The starting design was a 71-residue helical minibinder set against an acylphosphatase from an unclassified Methanothrix. All structures and binding outcomes here came from computation, and none from experiment.

Target sequence: MRKIEIDIRGPKVVGVGSRPFLFLNAINLGIGRFFASNATDGVVVRVDGDDADIDRYVELVRSAFPDHAEVDGIEVADYEGKVMEASLFLQLLQLEMIEICTSALLRRREQEPSSP

Starting design: SDDLYRFISKLIVYLILSIIFGEKSDKIIEKMISEIKDFIKKNEDPSPDEKEIIDKLQGILDKLEKILKKQ

In silico complex, binder last:
């Protein structure tokens, strides 16, 4: 079992679906603990899993990116904190989709004439 | 975990219905608000991981309440 942090930087890393893409690749490799967050110019990923799965994941992260991503660098380091369960991170992604859709609904109401 | 999964699945269905009903979705939005408030109330002392969920729900709640105030 290893815990690592992966720092992915570049001009087109945020806003191109990186966090869902990185999550899907992790769960397809059987990694049960995953977190990812946006930073100013990149994404920070934390994973906790079997050593072999972590090694495969790092190789995948270095070689596979979402469409339109532009990555400048990838740094891997040991991580000492707790990493949440992947099932909980999935639920956070679902809530973000709900939030995005809710924001779109709000914008539509703001563009409509007020009802008396 | 199963409770959270069911709760989020319900919110997704309400959201889909809100999109379909458009301007006639106020009752659905009121139901979403009620469900989110009840969930937040049940989780008054969240763990750090649960706090991430609660913070997202609070943001969604604030937006939903704004939608109804645009009436």
């Amino acid at each position: 079992m290893r815990k690592i942090e992966i720092d992915i930087r570049g001009p087109k890393v945020v806003g191109v679906g990186s966090r869902p893409f990185l999550f899907l690749n992790a769960i397809n490799l059987g990694i049960g603990r995953f977190f990812a967050s946006n930073a100013t110019d990149g994404v920070v990923v934390r994973v906790d899993g079997d050593d072999a799965d972590i090694d495969r994941y790092v190789e995948l992260v270095r070689s596979a990116f979402p469409d339109h991503a532009e990555v400048d660098g990838i740094e891997v380091a040991d991580y000492e904190g707790k990493v949440m369960e992947a099932s909980l991170f999935l639920q956070l992604l679902q809530l973000e989709m709900i939030e995005i859709c809710t924001s779109a609904l709000l914008r539509r109401r703001e563009q409509e004439p007020s009802s008396p | 975990s199963d409770d959270l999964y069911r709760f989020i699945s319900k919110l997704i269905v309400y959201l889909i219905l809100s999109i379909i009903f458009g301007e006639k979705s106020d009752k659905i939005i009121e139901k979403m608000i009620s469900e989110i408030k009840d969930f937040i109330k049940k989780n008054e002392d969240p763990s750090p991981d649960e706090k991430e969920i609660i913070d997202k729900l609070q943001g969604i709640l604030d937006k939903l309440e704004k939608i109804l105030k645009k009436q």

The binder's first and third helices lay along a helical stretch of the target, covering the nonpolar side chains of target Leu88, Leu92, Leu95, Ile98, Leu105 and Leu106. Binder Lys56 and Lys63 formed salt bridges with target Glu99, and binder Asp26 formed one with target Arg109.

The first mutant was I12V+E23R. Binder Ile12 touched target Ile98, and Glu23 sat in a loop near the like-charged target Glu112. Predicted affinity was essentially unchanged, and the starting design was retained. Val12 still reached Ile98 and Arg23 paired with Glu112, so an attractive new charge pair brought no net gain in this combination.

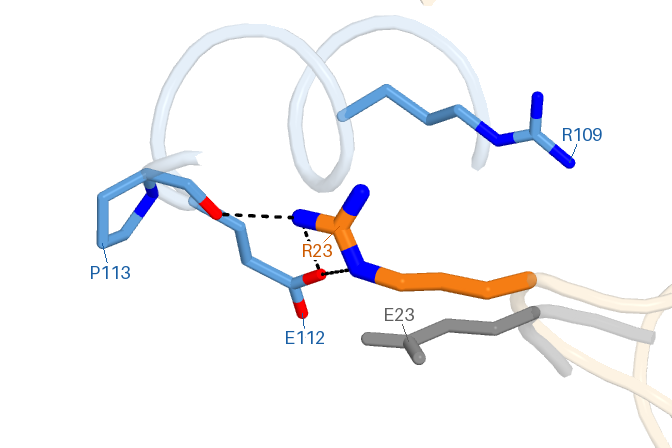
E23R near target Arg109, Glu112 and Pro113, with the old side chain gray, the new one orange and target residues blue. In every panel, a dashed line is a polar contact in that particular model; the discussion ignores those that don't recur across predictions.

L4R+L15A replaced two leucines of the first helix, Leu4 against target Gln91 and Leu15 against target Ile98 and Cys101. It performed about as well as the start in silico and was not kept. Arg4 hydrogen-bonded to Gln91. Ala15 reached only Ile98, but binder Ile19 picked up Cys101, perhaps compensating.

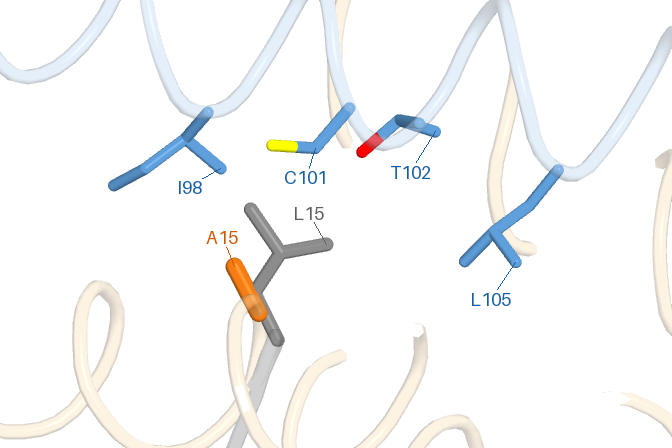
L15A with target Ile98, Cys101, Thr102 and Leu105.

In S1Y+I8T, binder Ser1 had only grazed target Gln91, whereas Ile8 lay against Gln91, Gln94 and Leu95. Predicted affinity decreased. Tyr1 reached target Leu88, and Thr8 hydrogen-bonded to Gln91 but lost Leu95. A polar bond may have been a poor exchange for nonpolar cover.

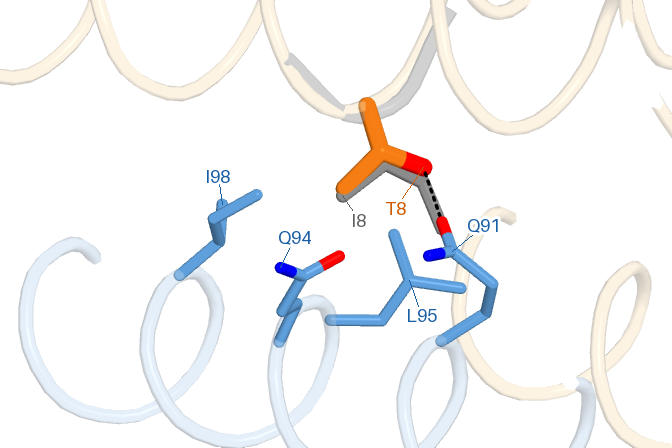
I8T with target Gln91, Gln94, Leu95 and Ile98.

L15F+I53L+L57V altered Leu15, beside target Ile98 and Cys101, along with Ile53, on target Leu88, Leu92 and Leu95, and Leu57, also on Leu95. The combination was predicted to weaken binding severely. No reliable bound arrangement emerged, so the substitutions could not be assessed separately. All were hydrophobic, which suggested that shape mattered as well as polarity.

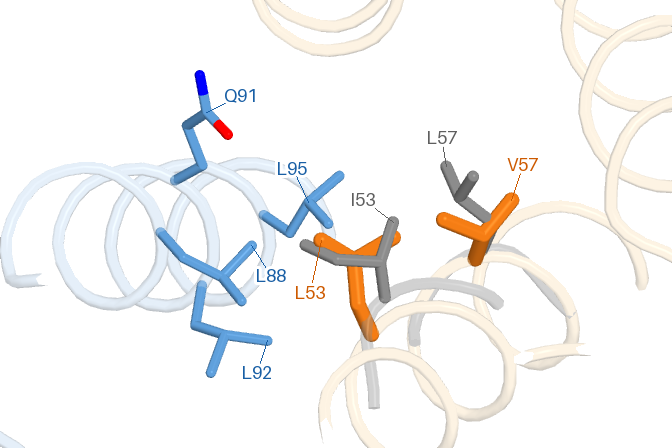
I53L and L57V with target Leu88, Gln91, Leu92 and Leu95.

D2E lengthened a binder side chain that had no consistent contact with the target. Predicted affinity held level, and the start remained the best design so far. Glu2 kept the same charge and likewise stayed clear of the target.

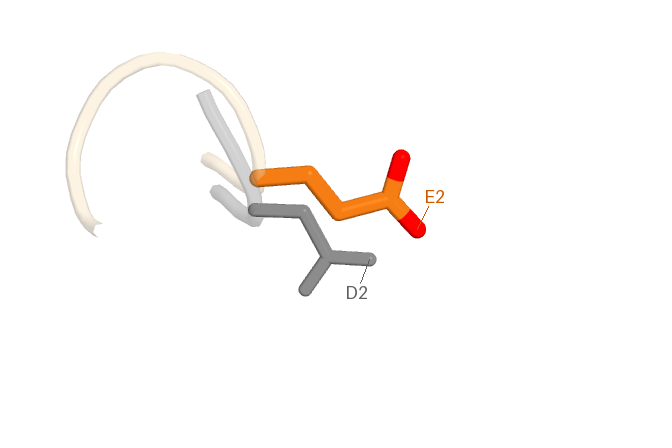
D2E, with no target residue close enough to be drawn.

Next came Y5D+E52I. Binder Tyr5 brushed target Gln91, and Glu52 rested on target Leu92. This mutant outperformed the start in silico and became the best design so far. Asp5 hydrogen-bonded to Gln91, while Ile52 touched both Leu92 and Phe35, a target strand residue. Isoleucine plausibly suited that nonpolar patch better than a carboxylate did, although either substitution could have supplied the gain.

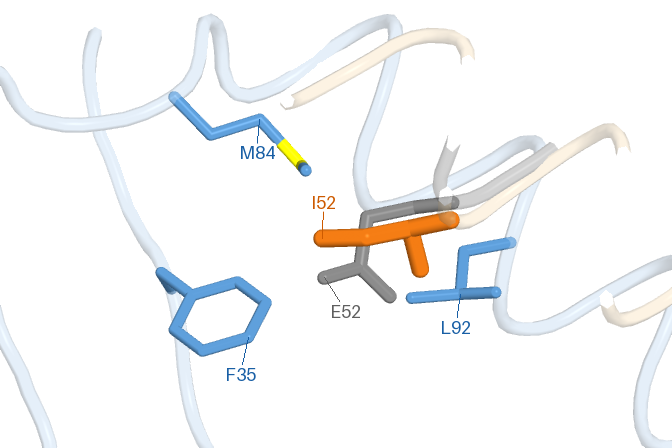
E52I with target Phe35, Met84 and Leu92.

On that background, I8F+I53V+K63E changed both binder isoleucines flanking target Leu95, plus Lys63, which paired with target Glu99 and touched Thr102 and Ser103. Predicted affinity fell steeply. The model gave no dependable placement for the binder. Crowding by Phe8, a gap at Val53 and repulsion between Glu63 and Glu99 were all possible causes.

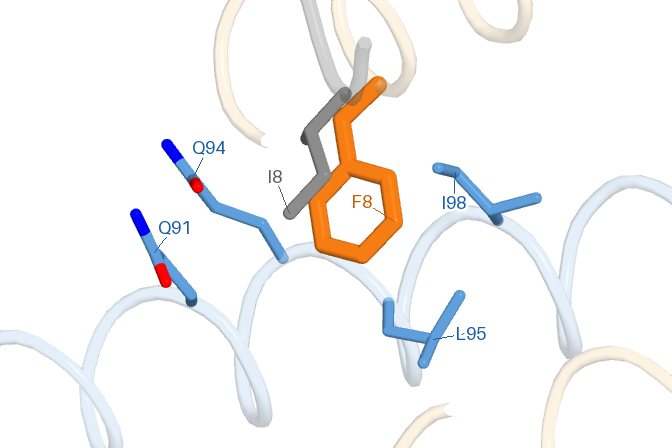
I8F with target Gln91, Gln94, Leu95 and Ile98.

L64F enlarged a single binder residue that lay against target Thr102. It was predicted to destabilize the complex greatly. Phe64 still touched Thr102, so the contacts did not explain the loss. The rigid ring may simply have fitted badly in a space suited to leucine.

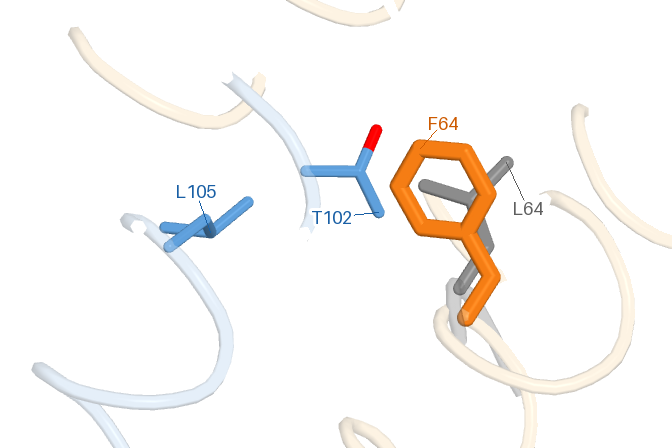
L64F with target Thr102 and Leu105.

D49N+I60W+I67F spanned the third helix. Asp49 touched target Met84 and Leu88, Ile60 sat by target Ile98 and Glu99, and Ile67 met target Leu105, Leu106 and Arg109. The mutant underperformed in silico by a wide margin. Asn49 kept its neighbors, Trp60 added target Thr102, and Phe67 traded Leu105 and Arg109 for Glu110. Binder Ile53 and Lys56 both lost target Leu95, as though the bulky rings had displaced the helix.

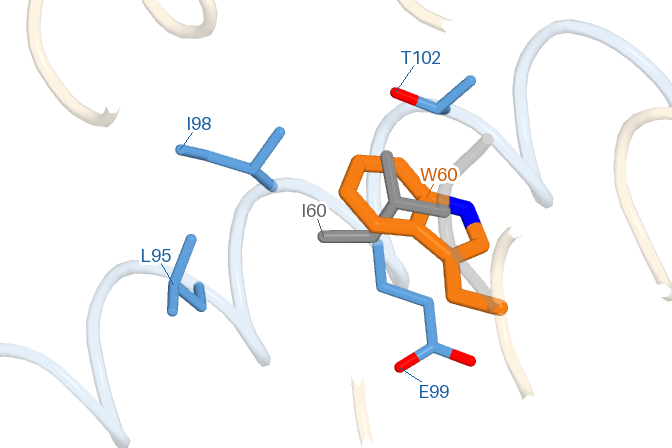
I60W with target Leu95, Ile98, Glu99 and Thr102.

D49A+I53Y+I67S revisited binder Asp49 and Ile67, at opposite ends of that helix, together with Ile53 on target Leu88, Leu92 and Leu95. Predicted affinity decreased sharply. With no trustworthy complex to inspect, one could only infer that a large tyrosine and a small, polar serine were poor replacements for isoleucines facing leucines.

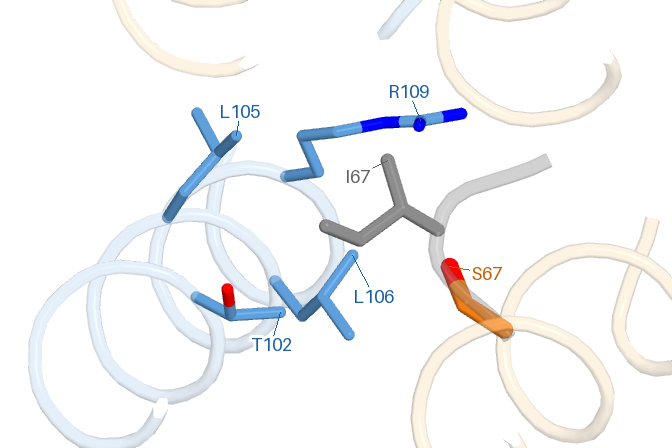
I67S with target Thr102, Leu105, Leu106 and Arg109.

In I19V+E23L+K66Y, binder Ile19 had skimmed target Leu105, Glu23 lay near target Glu112, and Lys66 rested on target Leu106. Binding was predicted to weaken greatly. Val19 made no steady contact, Leu23 met target Leu105 and Arg108, and Tyr66 stayed on Leu106. Binder Ser25 lost its hydrogen bond to target Arg109, hinting at a shifted loop, but no single cause stood out.

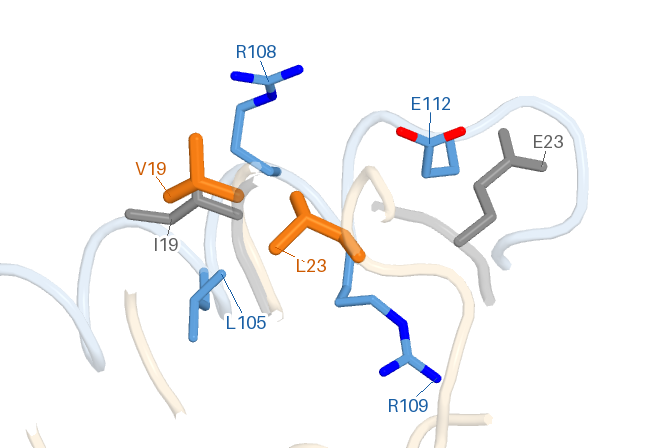
E23L and I19V with target Leu105, Arg108, Arg109 and Glu112.

D26Y+K56N+K69T removed three binder charges. Asp26 paired with target Arg109, Lys56 lay across target Leu95 and Glu96 and paired with Glu99, and Lys69 had no regular partner. Predicted affinity fell a long way. Tyr26 and Thr69 made no steady contact, Asn56 kept only Leu95, and binder Ile52 lost target Phe35. The broken salt bridges probably contributed.

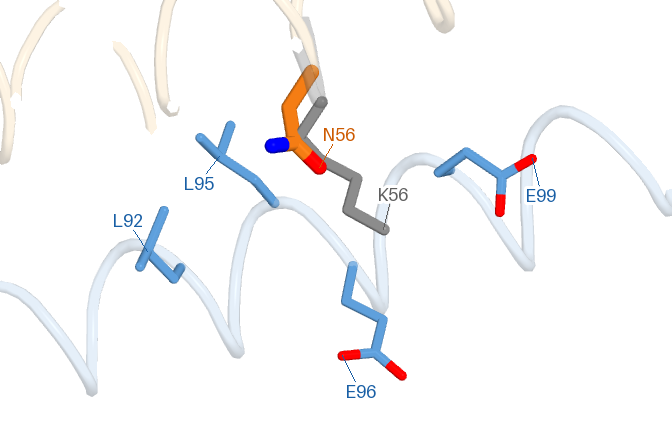
K56N with target Leu92, Leu95, Glu96 and Glu99.

I8E+D26E+K69R changed binder Ile8, on target Gln91, Gln94 and Leu95, along with Asp26, the partner of target Arg109, and the unengaged Lys69. It underperformed the best design so far in silico. Glu8 touched Gln91 and placed a charge beside nonpolar target Leu95 and Ile98, likely at a cost. Glu26 lost the salt bridge despite keeping its charge, and Arg69 found no partner.

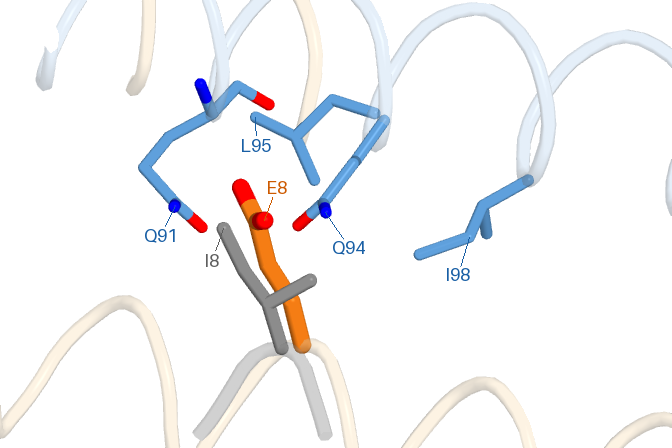
I8E with target Gln91, Gln94, Leu95 and Ile98.

L15D+E23L replaced the binder leucine against target Ile98 and Cys101 and the glutamate near target Glu112. The pair was predicted to destabilize the complex. Asp15 kept the same neighbors, while Leu23 touched target Leu105 and binder Ser25 again lost Arg109. Since alanine had been tolerated at position 15 in another pairing, burying a carboxylate seemed a likelier problem than losing bulk.

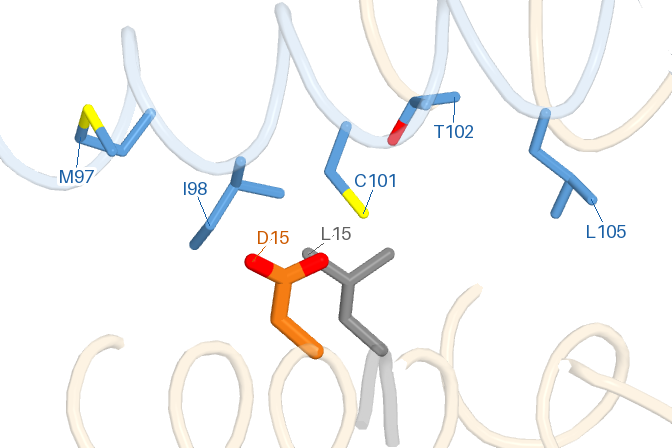
L15D with target Met97, Ile98, Cys101, Thr102 and Leu105.

K56E reversed the charge of the binder lysine that crossed target Leu95 and Glu96 and paired with Glu99. Predicted affinity decreased. Glu56 retained only Leu95, presumably because a carboxylate had nothing to offer the neighboring target glutamates.

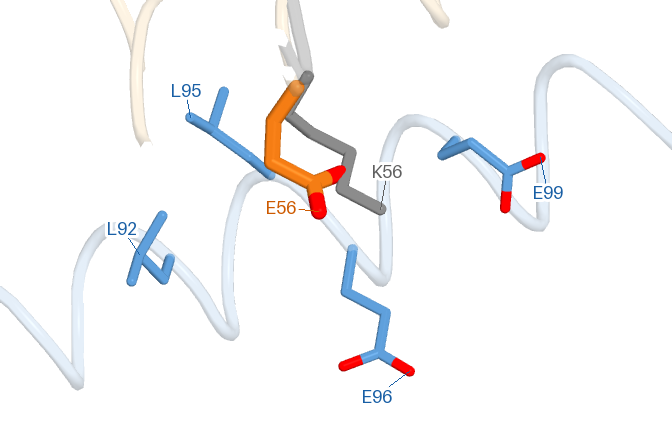
K56E with target Leu92, Leu95, Glu96 and Glu99.

E23K+S47D+K70L changed binder Glu23, near target Glu112, and Ser47 and Lys70, neither of which held a steady contact in the best design so far. Predicted affinity rose, and all three substitutions were carried forward. Lys23 hydrogen-bonded to the backbone of target Pro113 and touched Ser115, Leu70 lay against target Arg109 and Glu110, and Asp47 remained unengaged. Relief of repulsion and added packing may both have helped, though the earlier neutral result with Arg23 cautioned against crediting charge alone.

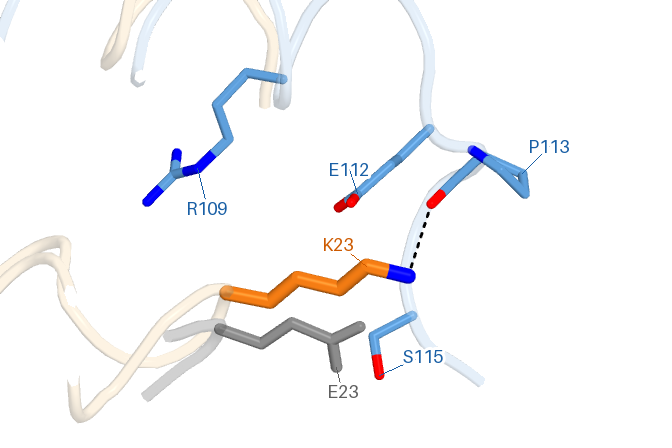
E23K with target Arg109, Glu112, Pro113 and Ser115.

I60L+I67L exchanged two binder isoleucines for their isomer. Ile60 touched target Ile98 and Glu99, and Ile67 touched target Leu105, Leu106 and Arg109. This was predicted to weaken binding. Leu60 traded Glu99 for target Thr102 and Leu67 kept its neighbors, but binder Ser25 and Asp26 both lost their bonds to Arg109. Altered branching may have disturbed the fit nearby.

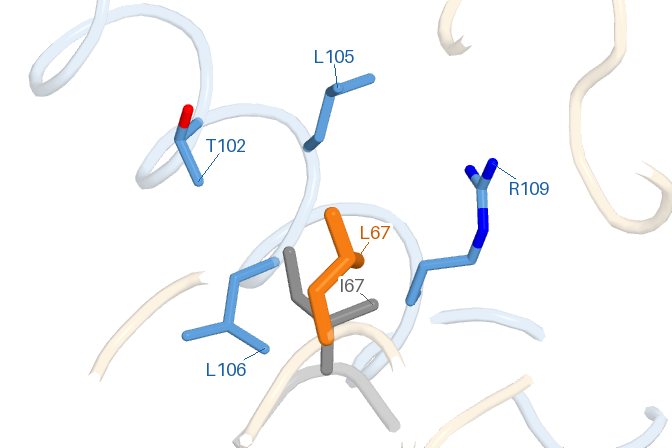
I67L with target Thr102, Leu105, Leu106 and Arg109.

K56A truncated the binder lysine that by now spanned target Leu92, Leu95, Glu96 and Glu99. The mutant underperformed in silico. Like asparagine and glutamate before it, Ala56 kept only Leu95. Avoiding a negative charge was therefore not enough, and lysine's reach, its positive tip or both appeared to matter.

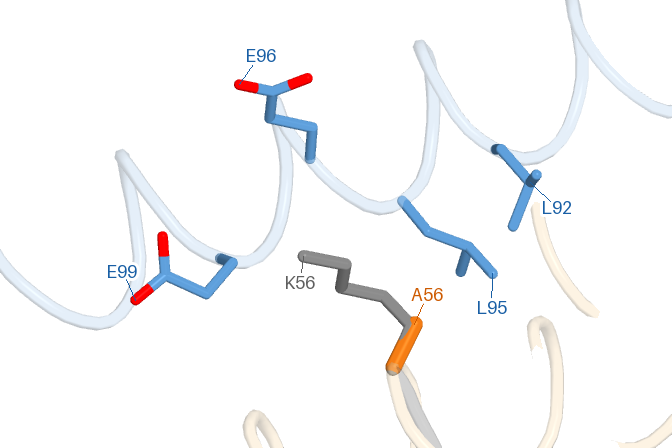
K56A with target Leu92, Leu95, Glu96 and Glu99.

I28P placed proline in the binder's second helix, where Ile28 had no consistent target contact. Predicted affinity increased, and the substitution was kept. Pro28 did not engage the target either, but binder Lys23 gained a salt bridge to target Glu112 while Ser25 lost its hydrogen bond to target Arg109. Proline restricts the backbone and may have repositioned the preceding loop, an indirect effect that the contacts could not establish.

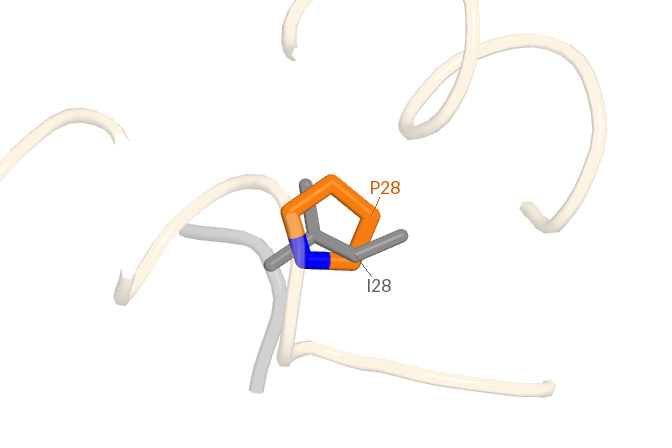
I28P, with no target residue close enough to be drawn.

The best design overall carried Y5D+E23K+I28P+S47D+E52I+K70L. It far outperformed the start in silico, and its interface was predicted with confidence.

Final design: SDDLDRFISKLIVYLILSIIFGKKSDKPIEKMISEIKDFIKKNEDPDPDEKIIIDKLQGILDKLEKILKLQ

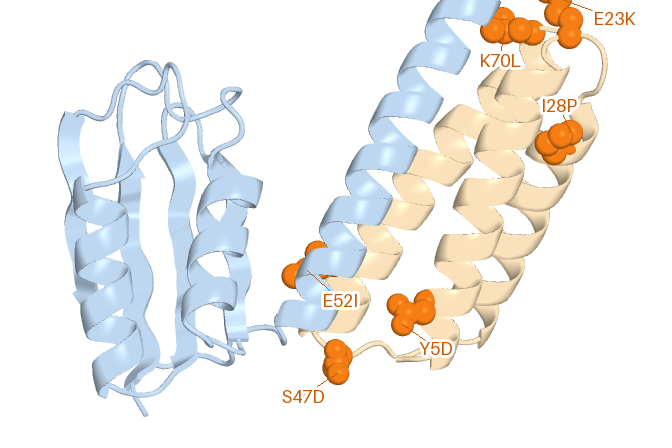
The whole final complex, with the target pale blue, the binder pale orange and side chains that differ from the start as orange spheres.

For this target, the predictions favored closely fitted aliphatic side chains along its helical face: binder Ile8, Ile53 and Leu57 around target Leu95, Ile60 by Ile98, Leu64 on Thr102, and Ile67 against Leu105 and Leu106. Binder position 15 appeared to accept either leucine or alanine. At the margins, the favored combinations placed Ile52 on target Phe35 and Leu92, Leu70 by target Arg109 and Glu110, and Asp5 in a hydrogen bond with target Gln91.

The predictions also favored complementary charges beside that nonpolar strip, most clearly binder Lys56 at target Glu99. Binder Lys63 shared that glutamate, Asp26 faced target Arg109, and Lys23 faced target Glu112, with Pro28 possibly shaping its loop. They disfavored aromatic rings in the central aliphatic positions, polar or acidic residues at position 8, aspartate at 15, and replacement of Lys56. Much of this evidence came from combined substitutions, but it suggested treating even a swap of isoleucine for leucine with caution where the two surfaces already fitted.